A tryptophan projects from a helix at one side of the binding site on ribosomal RNA large subunit methyltransferase H from Bacteroidota, our target. The site also includes a hydrophobic helical patch and polar residues near the chain's end.

Target sequence: MKIILLLVGKTEFPWVRSGIELYEERLKHYVSYQRIEIQELKATSSLTRQQIKEREGDAIMKYLKPNDELILMDERGEEFTSERFASQIEKKSIHGTKNVVFAIGGAYGFSDDIYKRANEKISLSKMTFSHQMVRVIFLEQLYRAYTIIKGEPYHHK

The starting design is a helical minibinder of 66 residues: MTEEELEKFSPEMRIMFFIGFELLESLKDEELLEEYISALKKSKTDEEAEAVFLKYMEIYEERKSR

The predicted pose of the binder on its target:
Amino acid sequence: MKIILLLVGKTEFPWVRSGIELYEERLKHYVSYQRIEIQELKATSSLTRQQIKEREGDAIMKYLKPNDELILMDERGEEFTSERFASQIEKKSIHGTKNVVFAIGGAYGFSDDIYKRANEKISLSKMTFSHQMVRVIFLEQLYRAYTIIKGEPYHHK
Amino acid sequence: MTEEELEKFSPEMRIMFFIGFELLESLKDEELLEEYISALKKSKTDEEAEAVFLKYMEIYEERKSR
């Protein structure tokens, strides 16, 4: 099984990049993993928020194969404990899912077409984090999920 | 920080503080790491603790770039 983290917008803060790299280096031991960063569109006098979401949605769609599982990181999604998140990932692997794509949207959220395409929506919390912070939090939680699946110790400090 | 000390913060904030701990630990500067932990313990709200976290992430990046 391959996991793809699909991000709308570049990683902007050095500490976010450092955190991403820390957990990506650990993930190499557990799963085939790739990060894709899609260029975020800037609001201009000629582009509305809805138009930006639609163009970003079209860009996301280009990275999806018909049988890819698309999971949106969305505050309205189902909230999971670390144990439940690990269980869901393991289930997909056992069921032979080839590609699981986790998407973190841009500042204006996802287009309607992306919501229609999505297989699942999950939330790591009900709190609103910046899109930059969510990237590191997701990767820490994904690494934690793999330590749970493998029954390995991980510091809970 | 013990689990009891962390209970005053939301689960999401606890994850963020743990990420900060791991980044700062990578600098191998025990005094700086203890300063971070101590400042988090003194914080009363998620907002105060977030400000501490962001302050120490700036320090982390300055030290890493040396």
């Amino acid at each position: 099984m391959k996991i793809i983290l699909l991000l709308v917008g570049k990683t902007e803060f050095p500490w976010v990049r450092s955190g991403i790299e820390l957990y990506e280096e650990r993930l190499k031991h557990y799963v085939s993993y790739q990060r894709i960063e899609i260029q975020e569109l800037k609001a201009t006098s000629s582009l509305t928020r809805q138009q930006i979401k639609e163009r970003e949605g079209d860009a996301i769609m280009k990275y999806l194969k018909p049988n890819d599982e698309l999971i949106l990181m969305d505050e309205r999604g189902e909230e999971f404990t670390s144990e439940r998140f690990a269980s869901q990932i393991e289930k997909k692997s056992i069921h032979g899912t080839k590609n699981v794509v986790f998407a973190i949207g841009g500042a204006y959220g996802f287009s309607d077409d992306i919501y229609k395409r999505a297989n699942e929506k999950i939330s790591l919390s009900k709190m609103t984090f910046s899109h930059q912070m969510v990237r590191v939090i997701f990767l820490e939680q994904l690494y934690r999920a793999y330590t749970i699946i493998k029954g390995e110790p991980y510091h809970h400090k | 920080m013990t689990e009891e000390e962390l209970e005053k913060f939301s689960p999401e904030m606890r994850i963020m503080f743990f990420i900060g701990f791991e980044l700062l630990e990578s600098l191998k500067d025990e005094e700086l790491l203890e300063e971070y932990i101590s400042a988090l313990k003194k914080s009363k709200t998620d907002e105060e603790a977030e400000a501490v976290f962001l302050k120490y992430m700036e320090i982390y990046e300055e030290r890493k770039s040396r």

All structures and outcomes here come from computation rather than experiment. Each round makes swaps in the best binder so far, called the template. Target residues are marked as such, and all others belong to the binder.

Round 1. For M16→R + F53→Y, the predicted binding verdict is strongly unfavorable. In the template, M16 rests on target M133 and F53 on target W15. The variant cannot be placed reliably, so we can only infer that adding a charge and a hydroxyl suits these hydrophobic partners poorly.

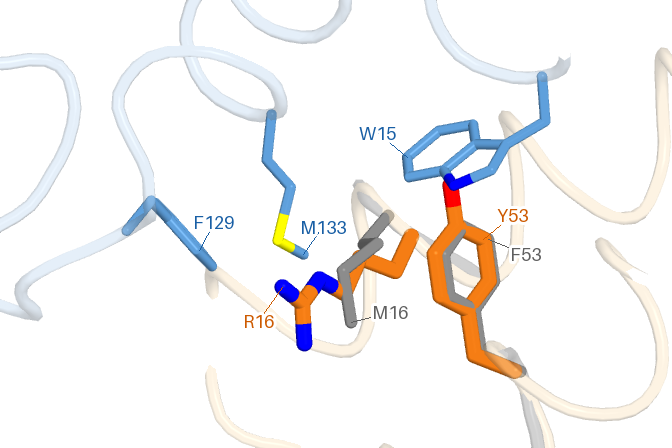
M16→R + F53→Y laid onto the earlier pose near target W15, F129 and M133, with old side chains gray, new ones orange and target residues blue. Here and below, any dashes link polar atoms that lie close in one sampled model; a bond that most other predictions lack is treated as absent in the text.

Round 2. I19→M + F53→Y is expected to lower affinity sharply. I19 nestles among target Y23, V136, I137 and E140, where a flexible methionine may fit less well than a branched isoleucine. Again no dependable pose emerges. F53→Y is common to both losses, but is never tested alone.

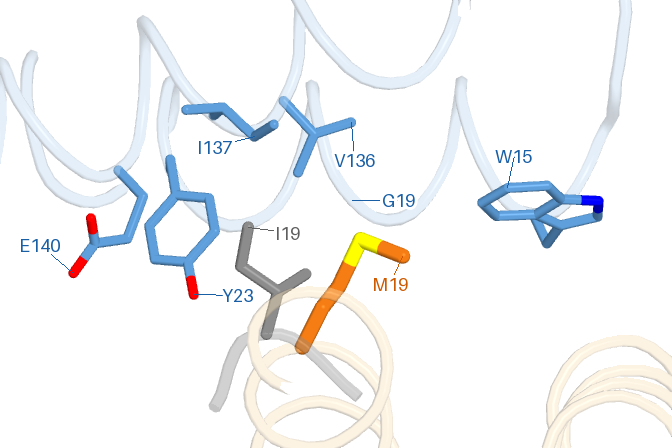
I19→M among target Y23, V136, I137 and E140.

Round 3. One would expect M16→R + F21→I to bind more weakly than the template. R16 keeps target M133 and reaches target W15, while I21 gives up the contact with target K157. The binder shifts, separating I19 from target I137 and breaking the hydrogen bond from E22 to target Y154. Part of the cost may thus lie away from the swaps.

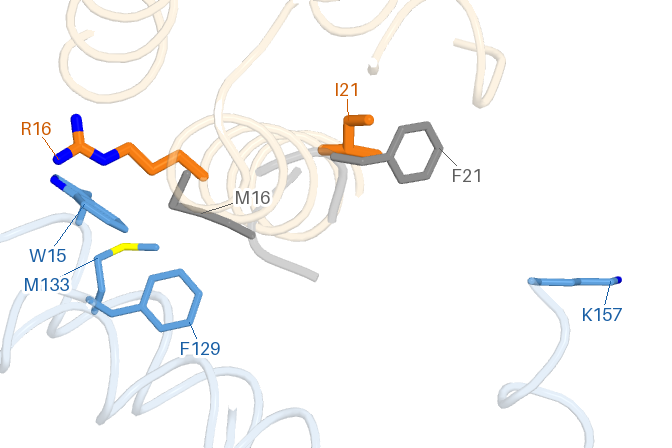
M16→R + F21→I with target W15, M133 and K157.

Round 4. With F18→I + L23→V, binding is expected to decrease. F18 spans target E140, Y154 and K157, but isoleucine retains only the tyrosine. V23 touches target W15 instead of target S18, G19 and L22. Both replacements are smaller and β-branched, which plausibly costs reach and helix stability.

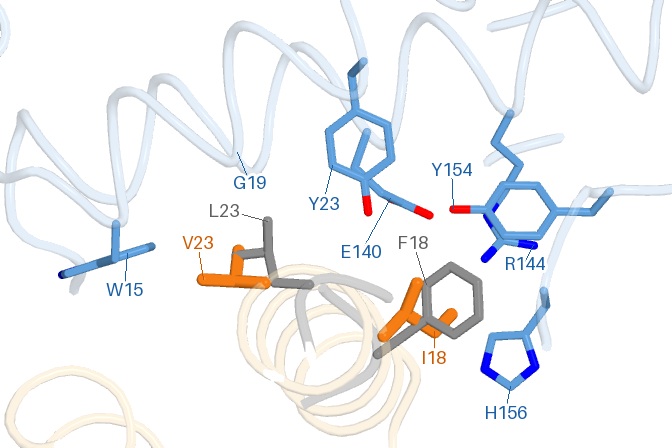
F18→I + L23→V with target W15, G19, E140 and Y154.

Round 5. Looking at F18→N + F53→W, the computed verdict is unfavorable. N18 trades ring packing for hydrogen bonds to target E140 and Y154, and W53 covers target M133 as well as target W15. These gains may not repay the loss of the ring and of E22's hydrogen bond to target Y23.

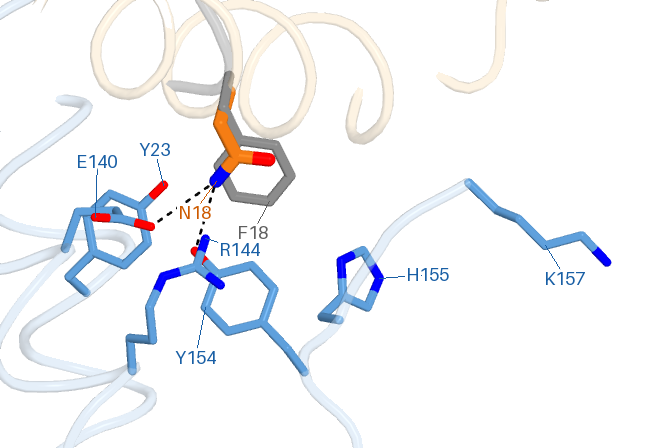
F18→N near target E140, Y154 and K157.

Round 6. F18→L + L23→F is expected to leave affinity about intact. L18 loses the phenylalanine's contacts and only grazes target R144, while F23 adds target W15 to the leucine's partners. A loss and a gain may cancel. The starting design remains the template.

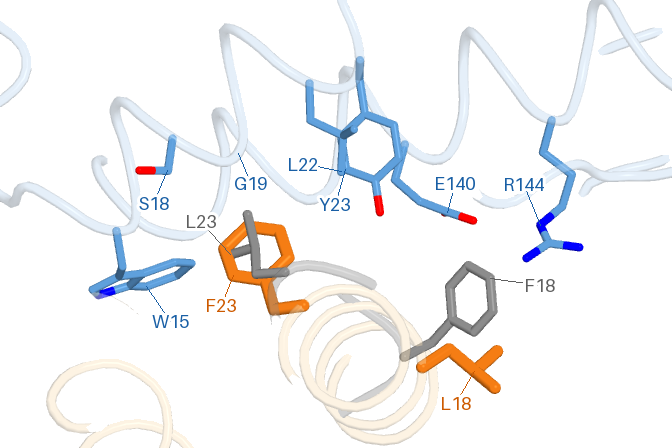
F18→L + L23→F with target W15, S18, L22 and R144.

Round 7. One would expect F18→H + F21→I to bind more tightly, and both swaps enter the template. H18 still lies against target E140 and Y154 and now hydrogen bonds to that tyrosine. Neither new residue holds target K157. Histidine offers a ring and polar atoms together, a likely advantage on this polar surface, though the pair shares the credit.

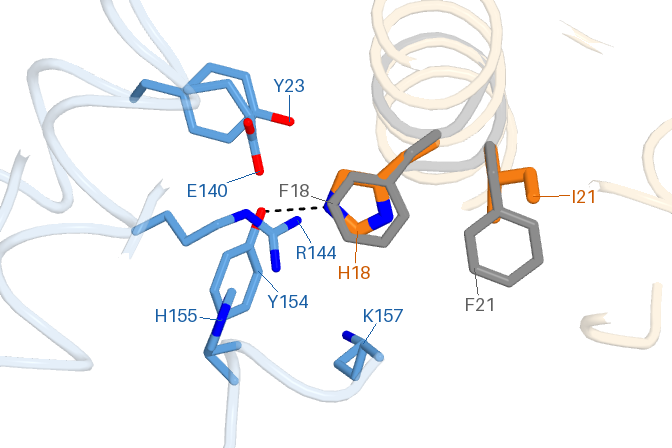
F18→H + F21→I near target E140, Y154 and K157.

Round 8. Once E22→F + L23→Y + M57→L is introduced, binding is expected to fall steeply. E22 makes a salt bridge with target R26 and hydrogen bonds to target Y23 and Y154, which phenylalanine cannot reproduce. The other swaps alter residues lying on target S18, G19 and W15. Without a credible pose, blaming the missing carboxylate remains an inference.

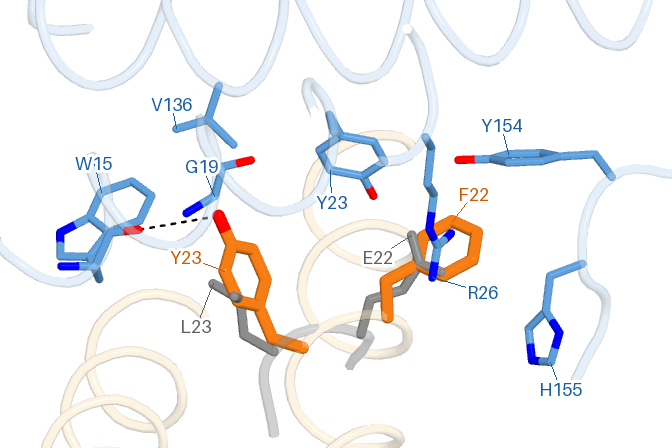
E22→F + L23→Y near target G19, Y23, R26 and Y154.

Round 9. For I15→L + E22→V, the predicted verdict is strongly unfavorable. Leucine reshapes a side chain seated on target I137 and Q141, and valine removes the acid facing target R26. This variant also lacks a reliable placement, consistent with position 22 serving as an anchor.

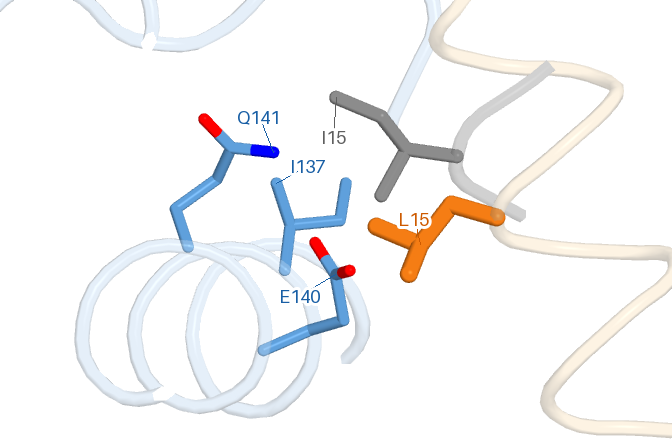
I15→L beside target I137, E140 and Q141.

Round 10. P11→R + E22→D is expected to raise affinity, and the pair is carried forward. P11 has no stable partner, whereas R11 hydrogen bonds to target Q141 and the backbone of target L124. D22 preserves the glutamate's salt bridge and hydrogen bonds and adds a bond to target H156. The long donor, the shorter acid or both could account for the gain.

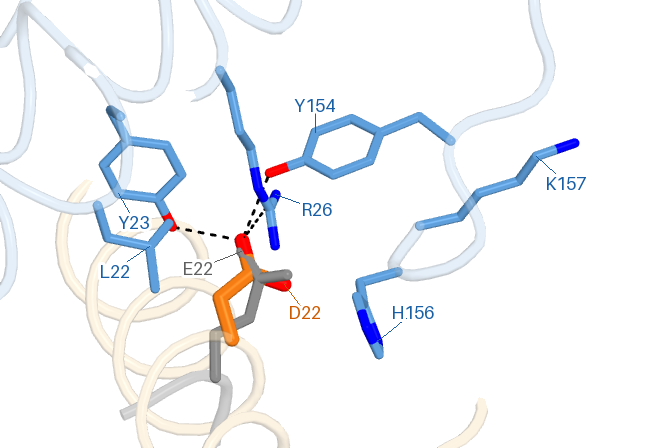
E22→D among target Y23, R26, Y154 and H156.

Round 11. One would expect L23→M + E61→K to bind far more weakly. In the template, E61 hydrogen bonds to target S18 and the backbone of target W15, near the start of a helix, where positive charge is generally unwelcome. That may help explain why the binder adopts a different pose, with K61 on target L22 and M23 moved from target S18 and G19 toward target Y23 and R26.

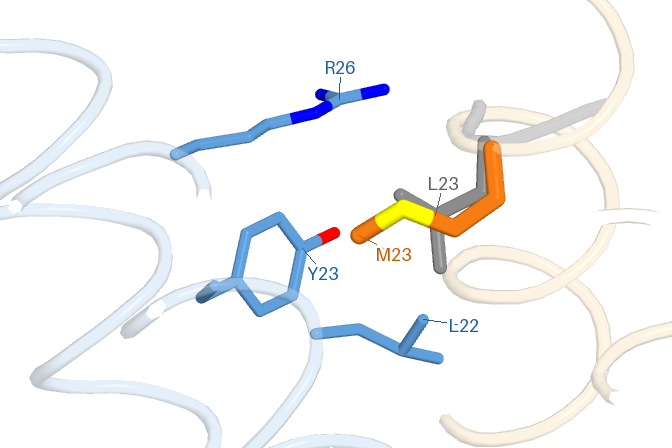
L23→M near target L22, Y23 and R26, with the old binder laid onto the new pose.

Round 12. With H18→F + Y60→F, binding is expected to decrease. F18 leans on target H156 but cannot make the histidine's hydrogen bond to target Y154. F60 stays on target S18 and adds target W15, while E12 loses its bond to target S125. The new packing apparently does not make up for the polar contacts.

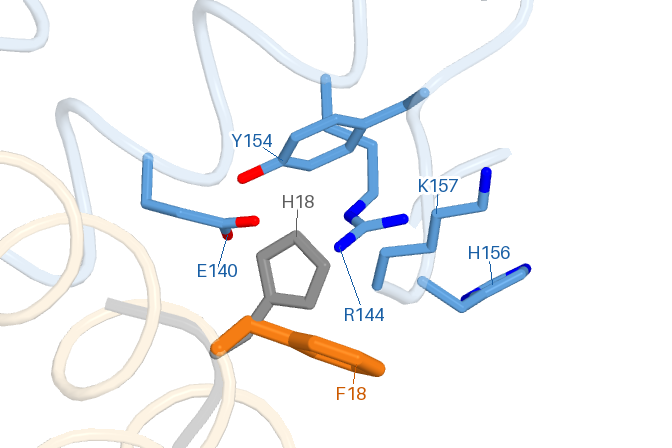
H18→F near target R144, Y154 and H156.

Round 13. Looking at F17→Y + I21→Y + E61→V, the computed verdict is favorable, and all three join the template. Y17 hydrogen bonds to the backbone of target K157, where F17 had no lasting contact. Y21 extends the packing from target H156 to target K157, and M1 pairs backbone to backbone with that lysine. V61 sheds the glutamate's hydrogen bonds but stays on target P14 and W15. A better grip on the target's tail is a plausible explanation.

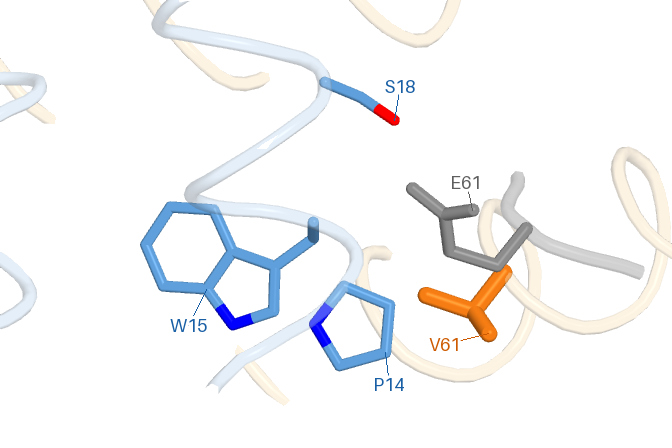
E61→V beside target P14, W15 and S18.

Round 14. I15→L + L33→H + Y60→F is expected to lower affinity. L15 keeps target I137 and Q141, position 33 stays out of contact, and F60 adds target W15, so the local contacts explain little. Indirect effects may matter: R11 loses its bond to target Q141, M1 releases target K157, and D22 approaches the like charge of target E140.

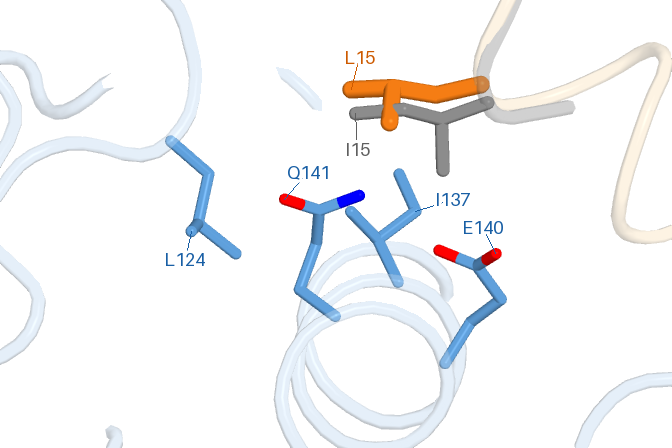
I15→L with target L124, I137 and Q141.

Round 15. One would expect Y21→F + F53→L to bind about as tightly as the template, which stays unchanged. F21 keeps target H156 but loses target K157, and L53 only brushes target W15. Neighboring L54 now meets that tryptophan, perhaps compensating.

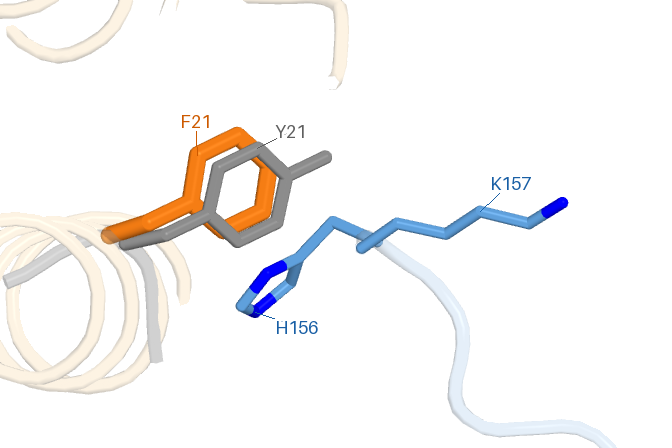
Y21→F beside target H156 and K157.

Round 16. With E12→P + M16→L, binding is expected to stay level, and neither swap is kept. P12 gives up a hydrogen bond to the backbone of target K126 and sits against target S125 and F129. L16 loses target W15 but retains target F129, M133 and I137, suggesting that another hydrophobic side chain can serve here.

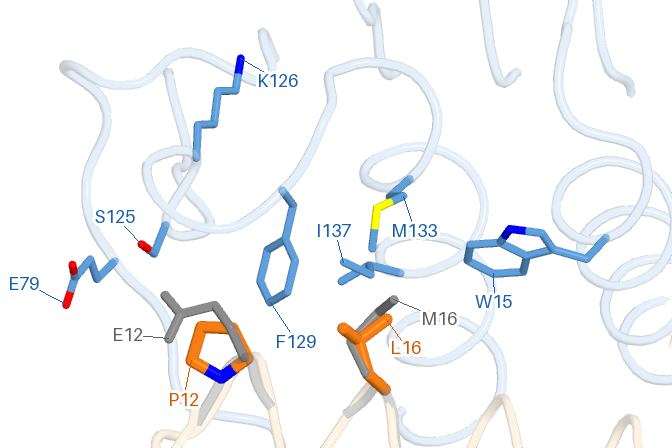
E12→P + M16→L with target S125, K126, F129 and M133.

Round 17. For R11→P + H18→F + D22→E, the predicted verdict is strongly unfavorable. Restoring these starting residues removes R11's hydrogen bonds and H18's bond to target H156, although F18 still packs there. E22 keeps the salt bridge but bonds to target H155 in place of target Y23, Y154 and H156. M1, Y17 and E34 all release target K157, which suggests that these polar contacts depend on one another.

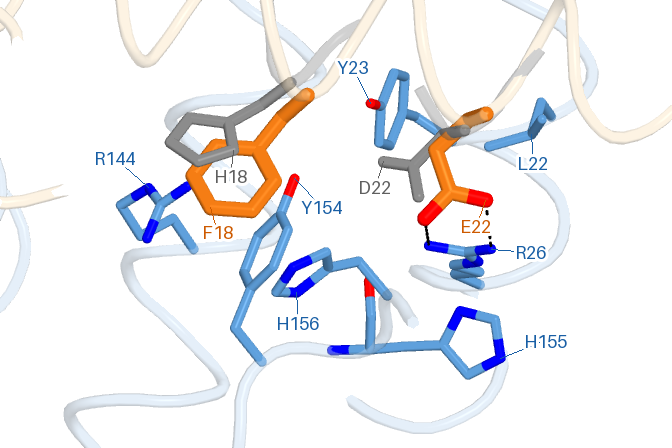
H18→F + D22→E with target Y23, R26, Y154, H155 and H156.

Round 18. E12→G + L54→F is expected to raise affinity, and both swaps are kept. G12 replaces the glutamate's contacts along target S125, K126 and M127 with a hydrogen bond from its own backbone to target S125. F54 settles on target M133, which leucine hardly reached. R11 gains a bond to target S82, and H18 to target R144. Trimming one side chain while enlarging another may let the binder seat more closely.

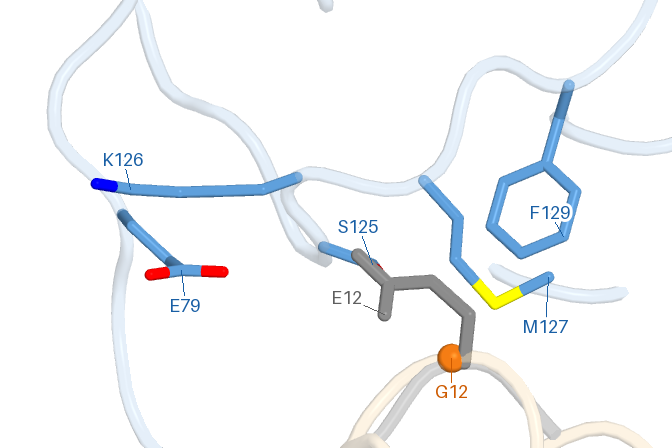
E12→G near target E79, S125, K126 and M127.

The best design overall carries P11→R + E12→G + F17→Y + F18→H + F21→Y + E22→D + L54→F + E61→V. It is predicted to bind far better than the starting design, with a confidently modelled interface.

Final sequence: MTEEELEKFSRGMRIMYHIGYDLLESLKDEELLEEYISALKKSKTDEEAEAVFFKYMEIYVERKSR

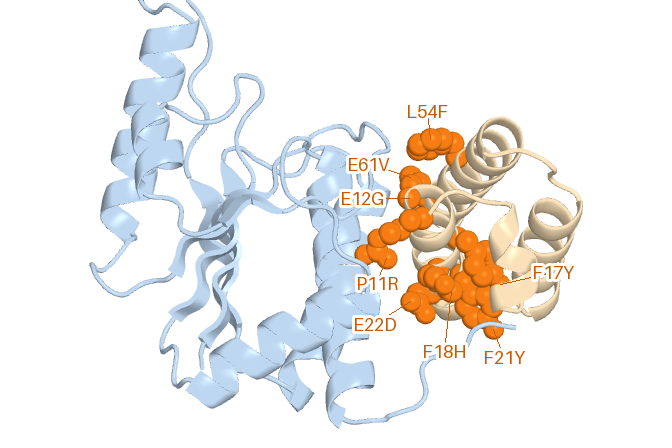
The whole final complex, with the target pale blue, the binder pale orange and side chains that differ from the start as orange spheres.

What does this target want? Because the swaps come in groups, the lessons for single positions are inferences. The predictions favor a hydrophobic center on the binder's second helix: I15 and I19 around target I137, and methionine or leucine at 16 against target F129 and M133. The fourth helix covers target W15 with F53, M57, Y60 and V61, and target M133 with F54.

Around that center, the predictions favor well-placed polar groups. These are an acid at 22, preferably aspartate, facing target R26, Y23 and Y154; a polar ring, histidine, at 18; arginine at 11 reaching the target's backbone, with a small neighbor at 12; and tyrosines at 17 and 21 along the target's tail. They disfavor combinations that remove the acid at 22, put positive charge at 16 or 61, replace the isoleucines at 15 or 19, or introduce tyrosine at 53 or phenylalanine at 60.